Scientist: An aspartate sits amid greasy side chains on a helical face of our target, the Spo0E like sporulation regulatory protein from Xenorhabdus. What does a binder need to fit that face? We start from a minibinder of 94 residues.

The target sequence is: MNDQQAIQPHQQRVIDEKKELDERIEKLSDFIGSATYYKLNEVDQILLDTQLSTMKLYCEILHRRFRRF

The starting binder is: SEEAARRYLKKEIRIVRRALSRQPDNAPATIVVALIQYVIVLIENFLEVDPGNEDLKRALEALRQLVQALGNGENPAEVRRRAVATASEILETQ

Co-folded model of the target and the binder:
């Protein structure tokens, strides 16, 4: 906590959130390529595709916030 | 490397183009904006390693104008189709 980076509590929350988001992105990305995914109806496939891309956008925003610490 | 960054850009552009192209015509503007913004951040990141890429600079400007068009009330389905076309052009030129 008391290193040169001076990580504050709200900054630590961003770091933790990004790590958790990265893990969820990986799991969703693997699922979207699976046989189970292709058995879902088209609306659910579209929602999952959308979810993956929006999670990646959010992850990139968190990454940019992290770089400013 | 620049080549690795280009492969990543193209892979991610294919992913988001698929998400965009599968949206229904009545998809809300907020979803369309979010998907376009992801393309924008992908291009911005790549331009850090290839800052002279005029094709991507033009695509970036076009996509930013599409985001403004949605904010000005233009039809989300029309904006979405233009965004898909821009994504396809990126894949053809890169």
């Amino acid at each position: 906590m008391n290193d040169q980076q001076a990580i504050q509590p709200h900054q630590q929350r961003v770091i933790d959130e990004k790590k958790e988001l990265d893990e969820r992105i990986e799991k969703l990305s693997d699922f979207i390529g699976s046989a189970t995914y292709y058995k879902l109806n088209e609306v659910d496939q579209i929602l999952l595709d959308t979810q993956l891309s929006t999670m990646k956008l959010y992850c990139e925003i968190l990454h940019r916030r992290f770089r400013r610490f | 490397s620049e080549e690795a960054a280009r492969r990543y850009l193209k892979k991610e552009i294919r992913i988001v183009r698929r998400a965009l192209s599968r949206q229904p015509d009545n998809a809300p503007a907020t979803i369309v904006v979010a998907l376009i913004q992801y393309v924008i951040v992908l291009i911005e990141n790549f331009l850090e390693v290839d800052p002279g890429n005029e094709d991507l600079k033009r695509a970036l400007e076009a996509l930013r104008q599409l985001v403004q068009a949605l904010g000005n009330g233009e039809n989300p389905a029309e904006v979405r189709r233009r965004a898909v076309a821009t994504a396809s052009e990126i894949l053809e030129t890169q």

Colleague: Every structure and outcome here comes from computation, and none from a binding measurement. Each mutant is compared with the best design so far, which I call the reference.

Scientist: Then take Y38R, on the binder's second helix.

Colleague: It is predicted to be beneficial, and the mutant becomes the reference. Tyr38 lies against the target's Ser53, Lys56 and Leu57. Arginine keeps only the packing with Lys56 and brings its own positive charge near that lysine. Less packing and a like charge would normally count against a substitution, so these contacts don't explain the gain.

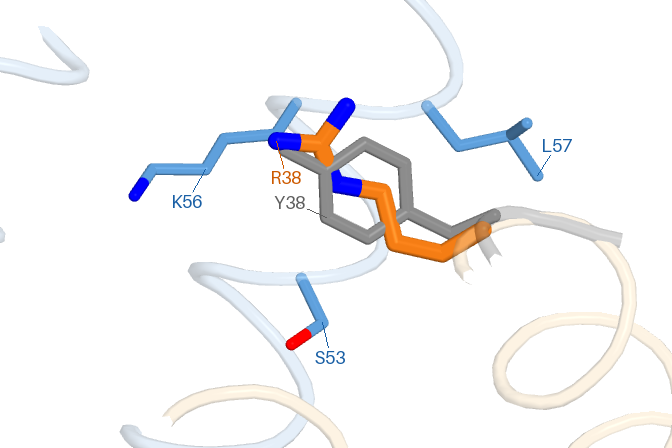
Y38R beside target Ser53, Lys56 and Leu57, with the old side chain in gray, the new one in orange and target residues in blue. Only one of the repeated predictions is pictured each time, with dashes for its possible hydrogen bonds; the description keeps to bonds found in a majority of the models.

Scientist: What about R18T, on the first helix?

Colleague: Predicted binding is reduced, so Arg18 stays. The arginine makes a hydrogen bond to the target's Tyr37 and a salt bridge with Asp49, the aspartate you mention. Threonine only grazes Asp49. Being short and uncharged, it probably can neither span the gap nor complement the acid.

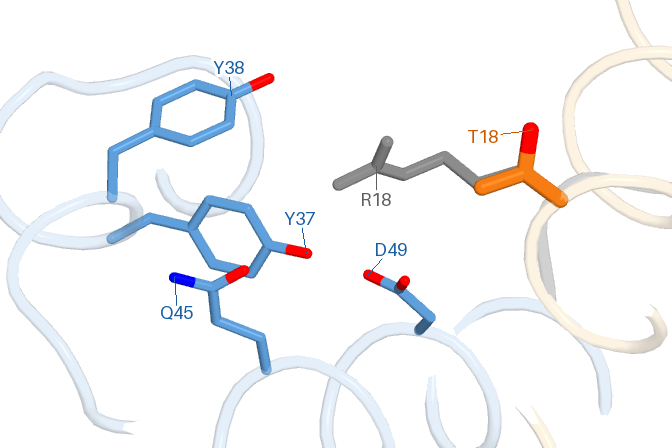
R18T with target Tyr37, Tyr38, Gln45 and Asp49.

Scientist: How does V41L fare, on the second helix?

Colleague: It is predicted to be neutral, and the reference keeps Val41. Either side chain rests against the target's Leu57, Glu60 and Arg64, whose carbon atoms offer a nonpolar surface. The mutant adds a backbone hydrogen bond with Arg64, to no evident advantage. Valine apparently covers this patch well enough.

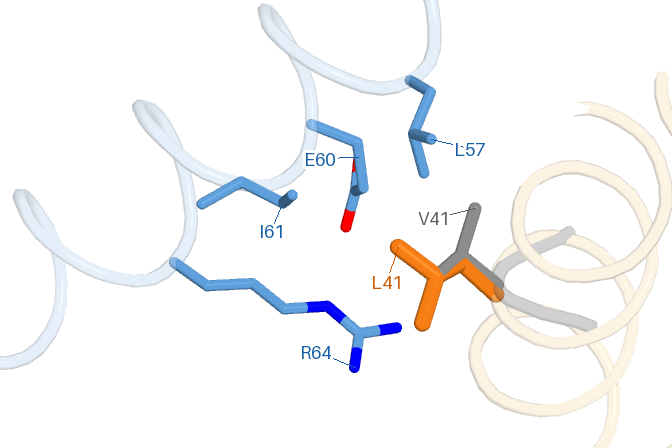
V41L with target Leu57, Glu60, Ile61 and Arg64.

Scientist: And Q23I, in the loop between those helices?

Colleague: That one is predicted to be deleterious and is dropped. Gln23 hydrogen-bonds to the target's Thr50, whereas isoleucine has no polar group for that hydroxyl and merely brushes Ile46 and Thr50. The binder's Ile31 also loses its packing against Thr50, which suggests that the glutamine helps seat the surrounding region.

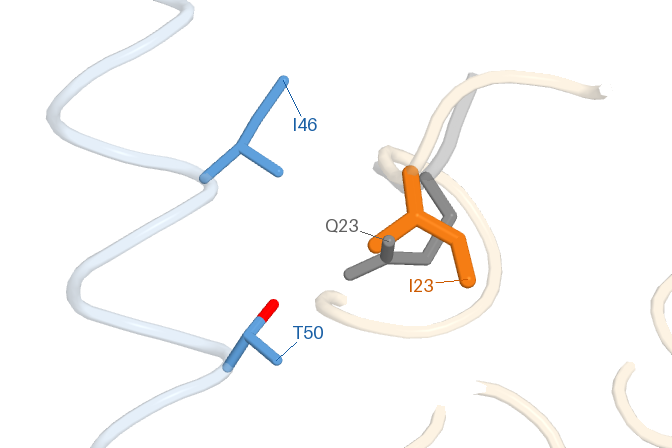
Q23I with target Ile46 and Thr50.

Scientist: What happens with I15F, on the first helix?

Colleague: Predicted binding is improved, and Phe15 joins Arg38 in the reference. Ile15 only skims the target's Leu52, Ser53 and Lys56, while the phenyl ring settles against Ile32, Asp49 and Leu52. The binder's Ala19 loses its packing with Asp49, and its Arg22 loses a hydrogen bond to target Tyr37. I infer that reaching a partly hydrophobic patch with a larger side chain outweighs those losses.

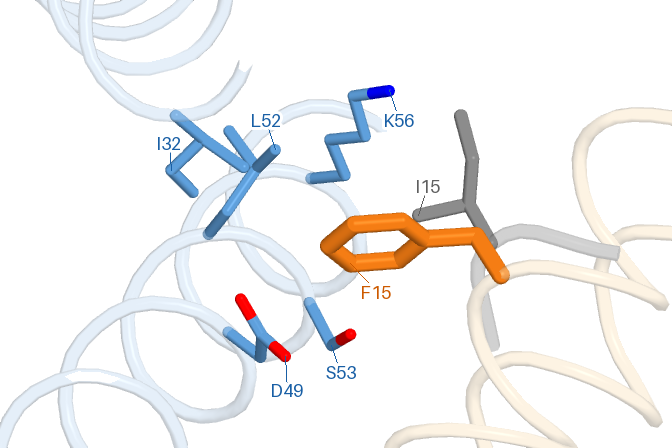
I15F with target Ile32, Asp49, Leu52, Ser53 and Lys56.

Scientist: What does Q65E do, on the third helix?

Colleague: It leaves predicted binding unchanged, so Gln65 remains. Neither glutamine nor glutamate has a lasting contact with the target. The added negative charge presumably lies too far from the interface to matter.

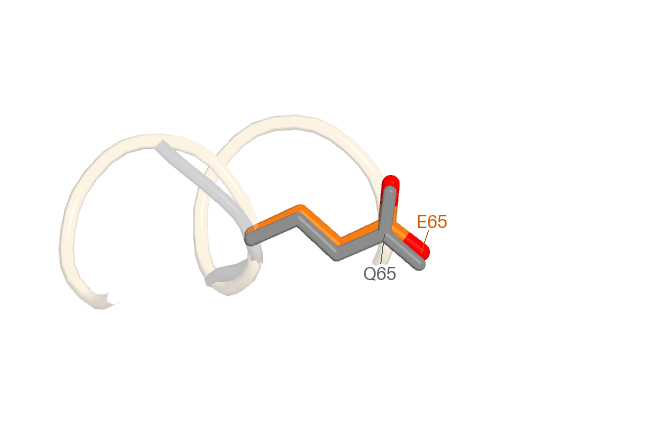
Q65E, with no target residue near enough to be drawn.

Scientist: Back on the first helix, how about R22Y?

Colleague: It is predicted to be strongly deleterious and is not kept. In this reference, Arg22 hydrogen-bonds to the target's Gln45 and leans on Ile46. Tyrosine preserves the Ile46 contact but loses the hydrogen bond. Its rigid ring may be unable to place a donor where flexible arginine can, and it also removes a positive charge near target Glu42 and Asp49.

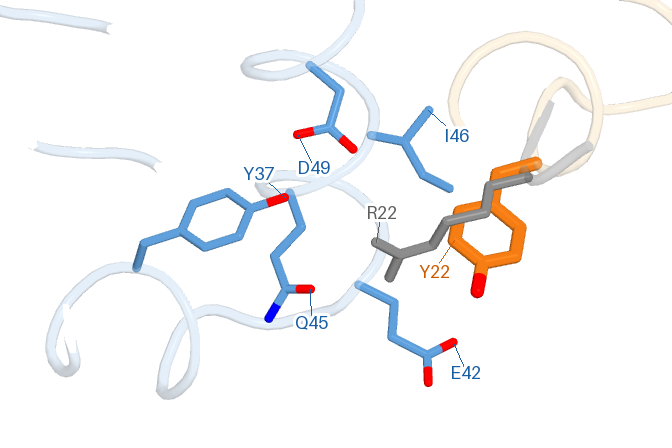
R22Y with target Tyr37, Glu42, Gln45, Ile46 and Asp49.

Scientist: And R22S at the same position?

Colleague: Predicted binding is again greatly reduced, and Arg22 stays. Serine also touches the target's Ile46 without bonding to Gln45. Since a large and a small side chain fare alike, bulk is unlikely to be the whole problem. Arginine's charge and polar reach look more important.

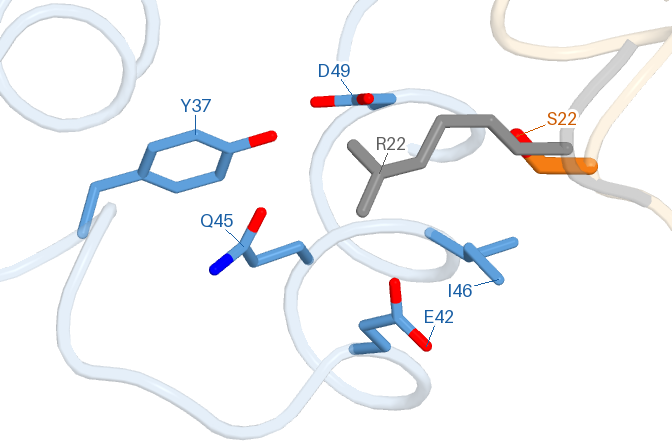
R22S with target Tyr37, Glu42, Gln45, Ile46 and Asp49.

Scientist: What about E12D, earlier in that helix?

Colleague: This substitution is predicted to be deleterious, so the reference retains Glu12. Glutamate forms a salt bridge with the target's Lys56, and aspartate hardly reaches it. The charge is the same but the side chain is a methylene shorter, so the pairing seems to depend on length too.

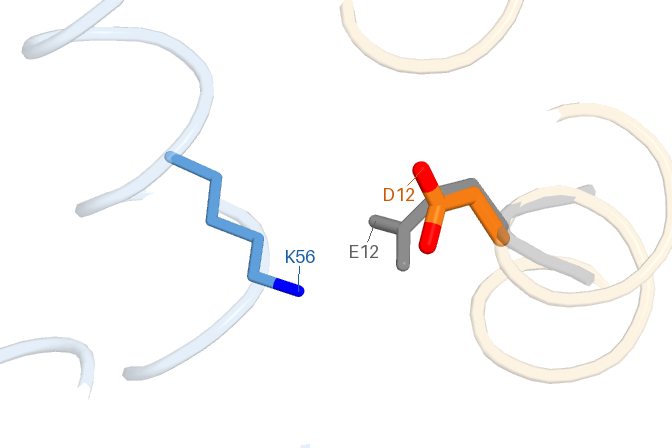
E12D with target Lys56.

Scientist: R38Y puts the starting residue back on the second helix. How does that compare?

Colleague: Predicted binding is sharply reduced, and Arg38 is retained. The arginine lies against target Lys56, but the tyrosine mutant cannot be placed reliably on the target, so I can't describe its contacts. The starting design does have a modelled interface with Tyr38. The effect may therefore depend on Phe15 now being present, though the structural cause is uncertain.

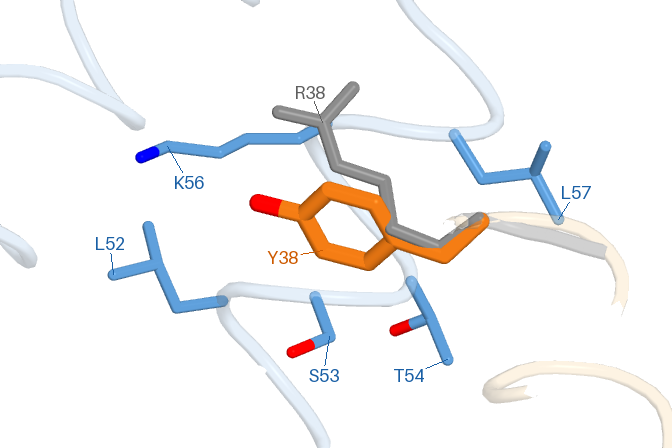
R38Y, laid onto the reference's pose, with target Leu52, Ser53, Thr54, Lys56 and Leu57.

Scientist: How does F15N do, on the first helix?

Colleague: It is predicted to be highly deleterious, so Phe15 stays. The ring's packing with target Ile32, Asp49 and Leu52 disappears, and the small, polar asparagine finds no stable partner. The binder's Arg22 regains its hydrogen bond to target Tyr37, but that apparently cannot make up for uncovering the patch.

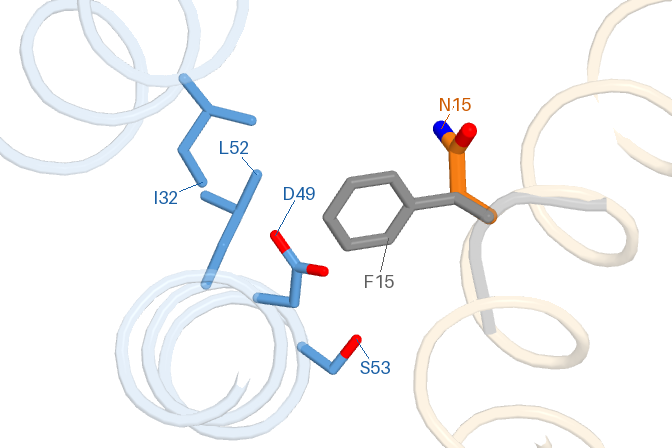
F15N with target Ile32, Asp49, Leu52 and Ser53.

Scientist: And R38L, with an aliphatic side chain on the second helix?

Colleague: Predicted binding is reduced, and the reference stands. Leucine removes the like charge beside target Lys56 and packs against Ser53, Lys56 and Leu57, much as the original tyrosine does. Both look like more comfortable neighbors than arginine, yet both do worse. The preference is consistent, although the contacts don't reveal its cause.

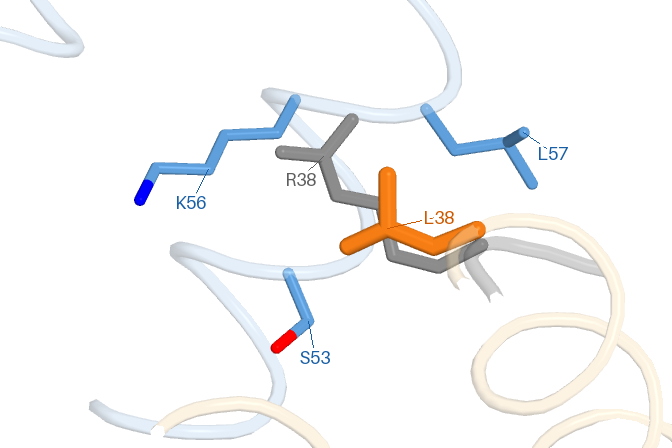
R38L with target Ser53, Lys56 and Leu57.

Scientist: What is the result for R18N, on the first helix?

Colleague: It is predicted to be deleterious, and Arg18 is kept. In this reference the arginine makes only glancing contact with target Asp49, and asparagine makes nothing persistent. So small a change in contact explains little. However, both threonine and asparagine remove a positive charge here, so attraction to Asp49 may help even without a steady salt bridge.

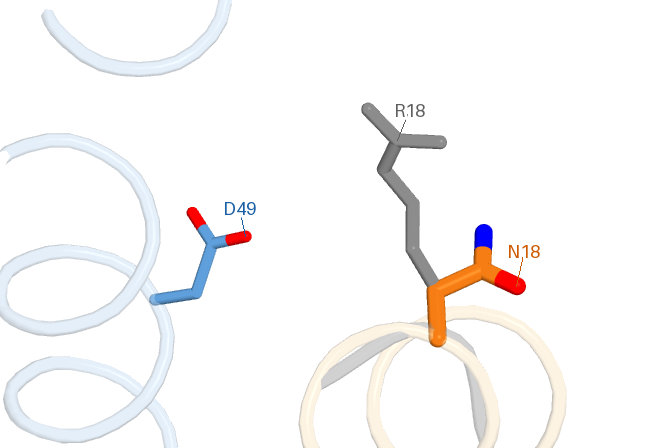
R18N with target Asp49.

Scientist: What about N45L, farther along the second helix?

Colleague: Predicted binding is reduced by a large margin, so Asn45 remains. Its amide hydrogen-bonds to the target's Glu60 and Arg64, while leucine holds no contact with the target. An amide can both donate and accept hydrogen bonds, which probably suits a spot between an acid and a base. Leucine is similar in size, but its side chain can do neither.

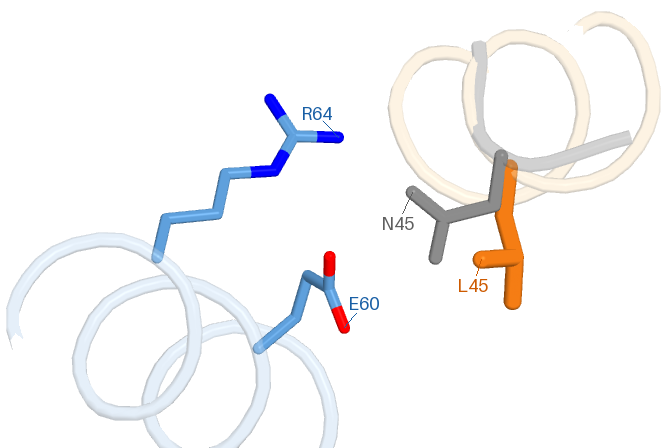
N45L with target Glu60 and Arg64.

Scientist: And V39L, on the same helix?

Colleague: It is predicted to be beneficial, and Leu39 enters the reference alongside Phe15 and Arg38. Neither valine nor leucine is in sustained contact with the target, so direct contacts don't account for this. The larger side chain might adjust how the binder's own helices pack, but that is conjecture.

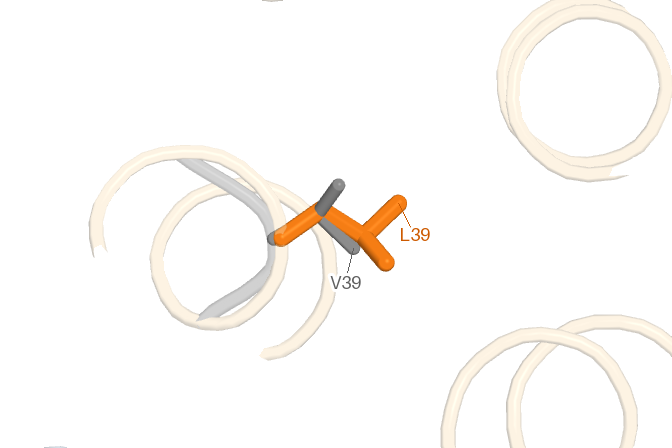
V39L, with no target residue near enough to be drawn.

Scientist: How about L35S, one helical turn earlier?

Colleague: Here predicted binding is reduced, and Leu35 stays. Leucine just brushes the target's Ser53, and serine loses even that. So light a contact is a thin explanation. Serine is also less hydrophobic and less inclined to form a helix, so it may give this part of the binder poorer support.

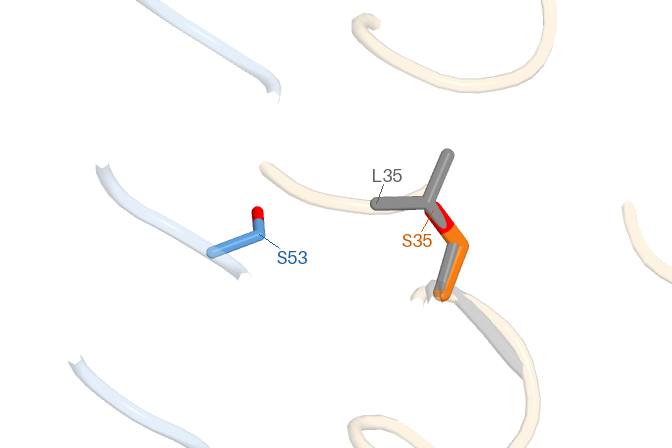
L35S with target Ser53.

Scientist: What does R22A do, on the first helix?

Colleague: It is predicted to be deleterious and is not carried forward. In the reference containing Leu39, Arg22 hydrogen-bonds to target Tyr37 and Gln45, rests on Ile46 and forms a salt bridge with Asp49. Alanine retains only the Ile46 contact, and the binder's Ile31 no longer packs against target Thr50. As with tyrosine and serine, touching Ile46 seems insufficient without arginine's polar interactions.

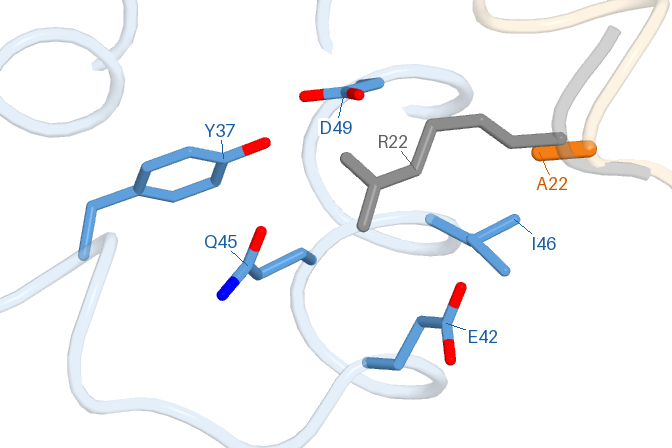
R22A with target Tyr37, Glu42, Gln45, Ile46 and Asp49.

Scientist: And F15I, restoring the starting residue on that helix?

Colleague: Predicted binding is greatly reduced, so the reference keeps Phe15. Packing against target Ile32, Asp49 and Leu52 gives way to faint contact with Leu52, Ser53 and Lys56. The binder's Glu12 and Ala19 recover their packing with target Lys56 and Asp49, respectively, without rescuing the mutant. Together with F15N, this suggests that the patch needs the ring's size or shape as well as a nonpolar side chain.

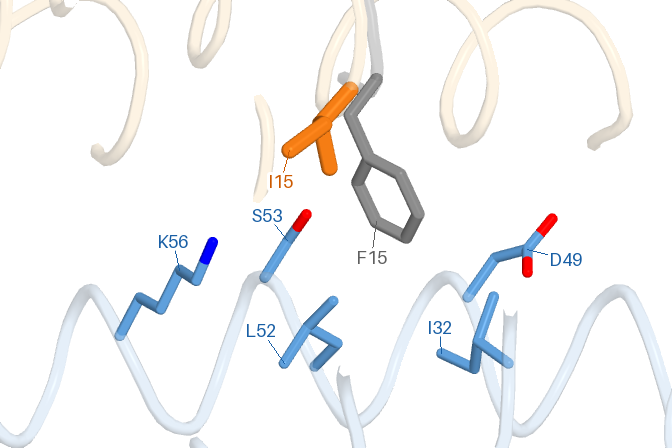
F15I with target Ile32, Asp49, Leu52, Ser53 and Lys56.

Scientist: Which design comes out best overall?

Colleague: The one carrying I15F+Y38R+V39L. Its predicted binding is greatly improved over the start, and its interface is modelled with confidence.

Its sequence is: SEEAARRYLKKEIRFVRRALSRQPDNAPATIVVALIQRLIVLIENFLEVDPGNEDLKRALEALRQLVQALGNGENPAEVRRRAVATASEILETQ

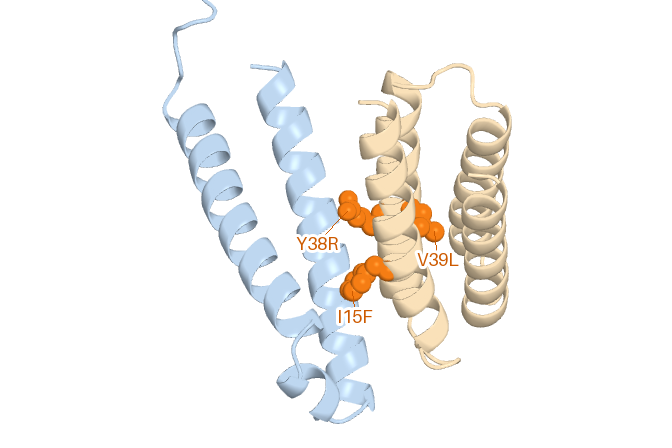
The whole final complex, with the target in pale blue, the binder in pale orange and the side chains changed by I15F+Y38R+V39L as orange spheres.

Scientist: So what does this target want from a binder?

Colleague: On the binder's first helix, the predictions favor a large hydrophobic ring, Phe15, over target Ile32, Asp49 and Leu52. Around it they favor long charged side chains: Glu12 reaching target Lys56, and Arg18 and Arg22 meeting target Asp49 and Tyr37, with Arg22 also engaging Gln45 and Ile46. They favor amides where the target offers hydrogen bonds, with Gln23 facing target Thr50 and Asn45 between target Glu60 and Arg64.

On the second helix, valine and leucine serve equally at position 41. Arg38, Leu39 and Leu35 are preferred for reasons the contacts leave open. The binder's Ile31 and Gln37 pack against target Thr50 and Leu57, and its Glu44 and Glu48 pair with target Arg64 and Arg67, though no mutant tests those positions.

The predictions argue against shortening the charged side chains, swapping the hydrogen-bonding amides for hydrophobic residues, or shrinking Phe15. They also argue against replacing the binder's Arg38 with tyrosine or leucine merely because it sits beside a like charge.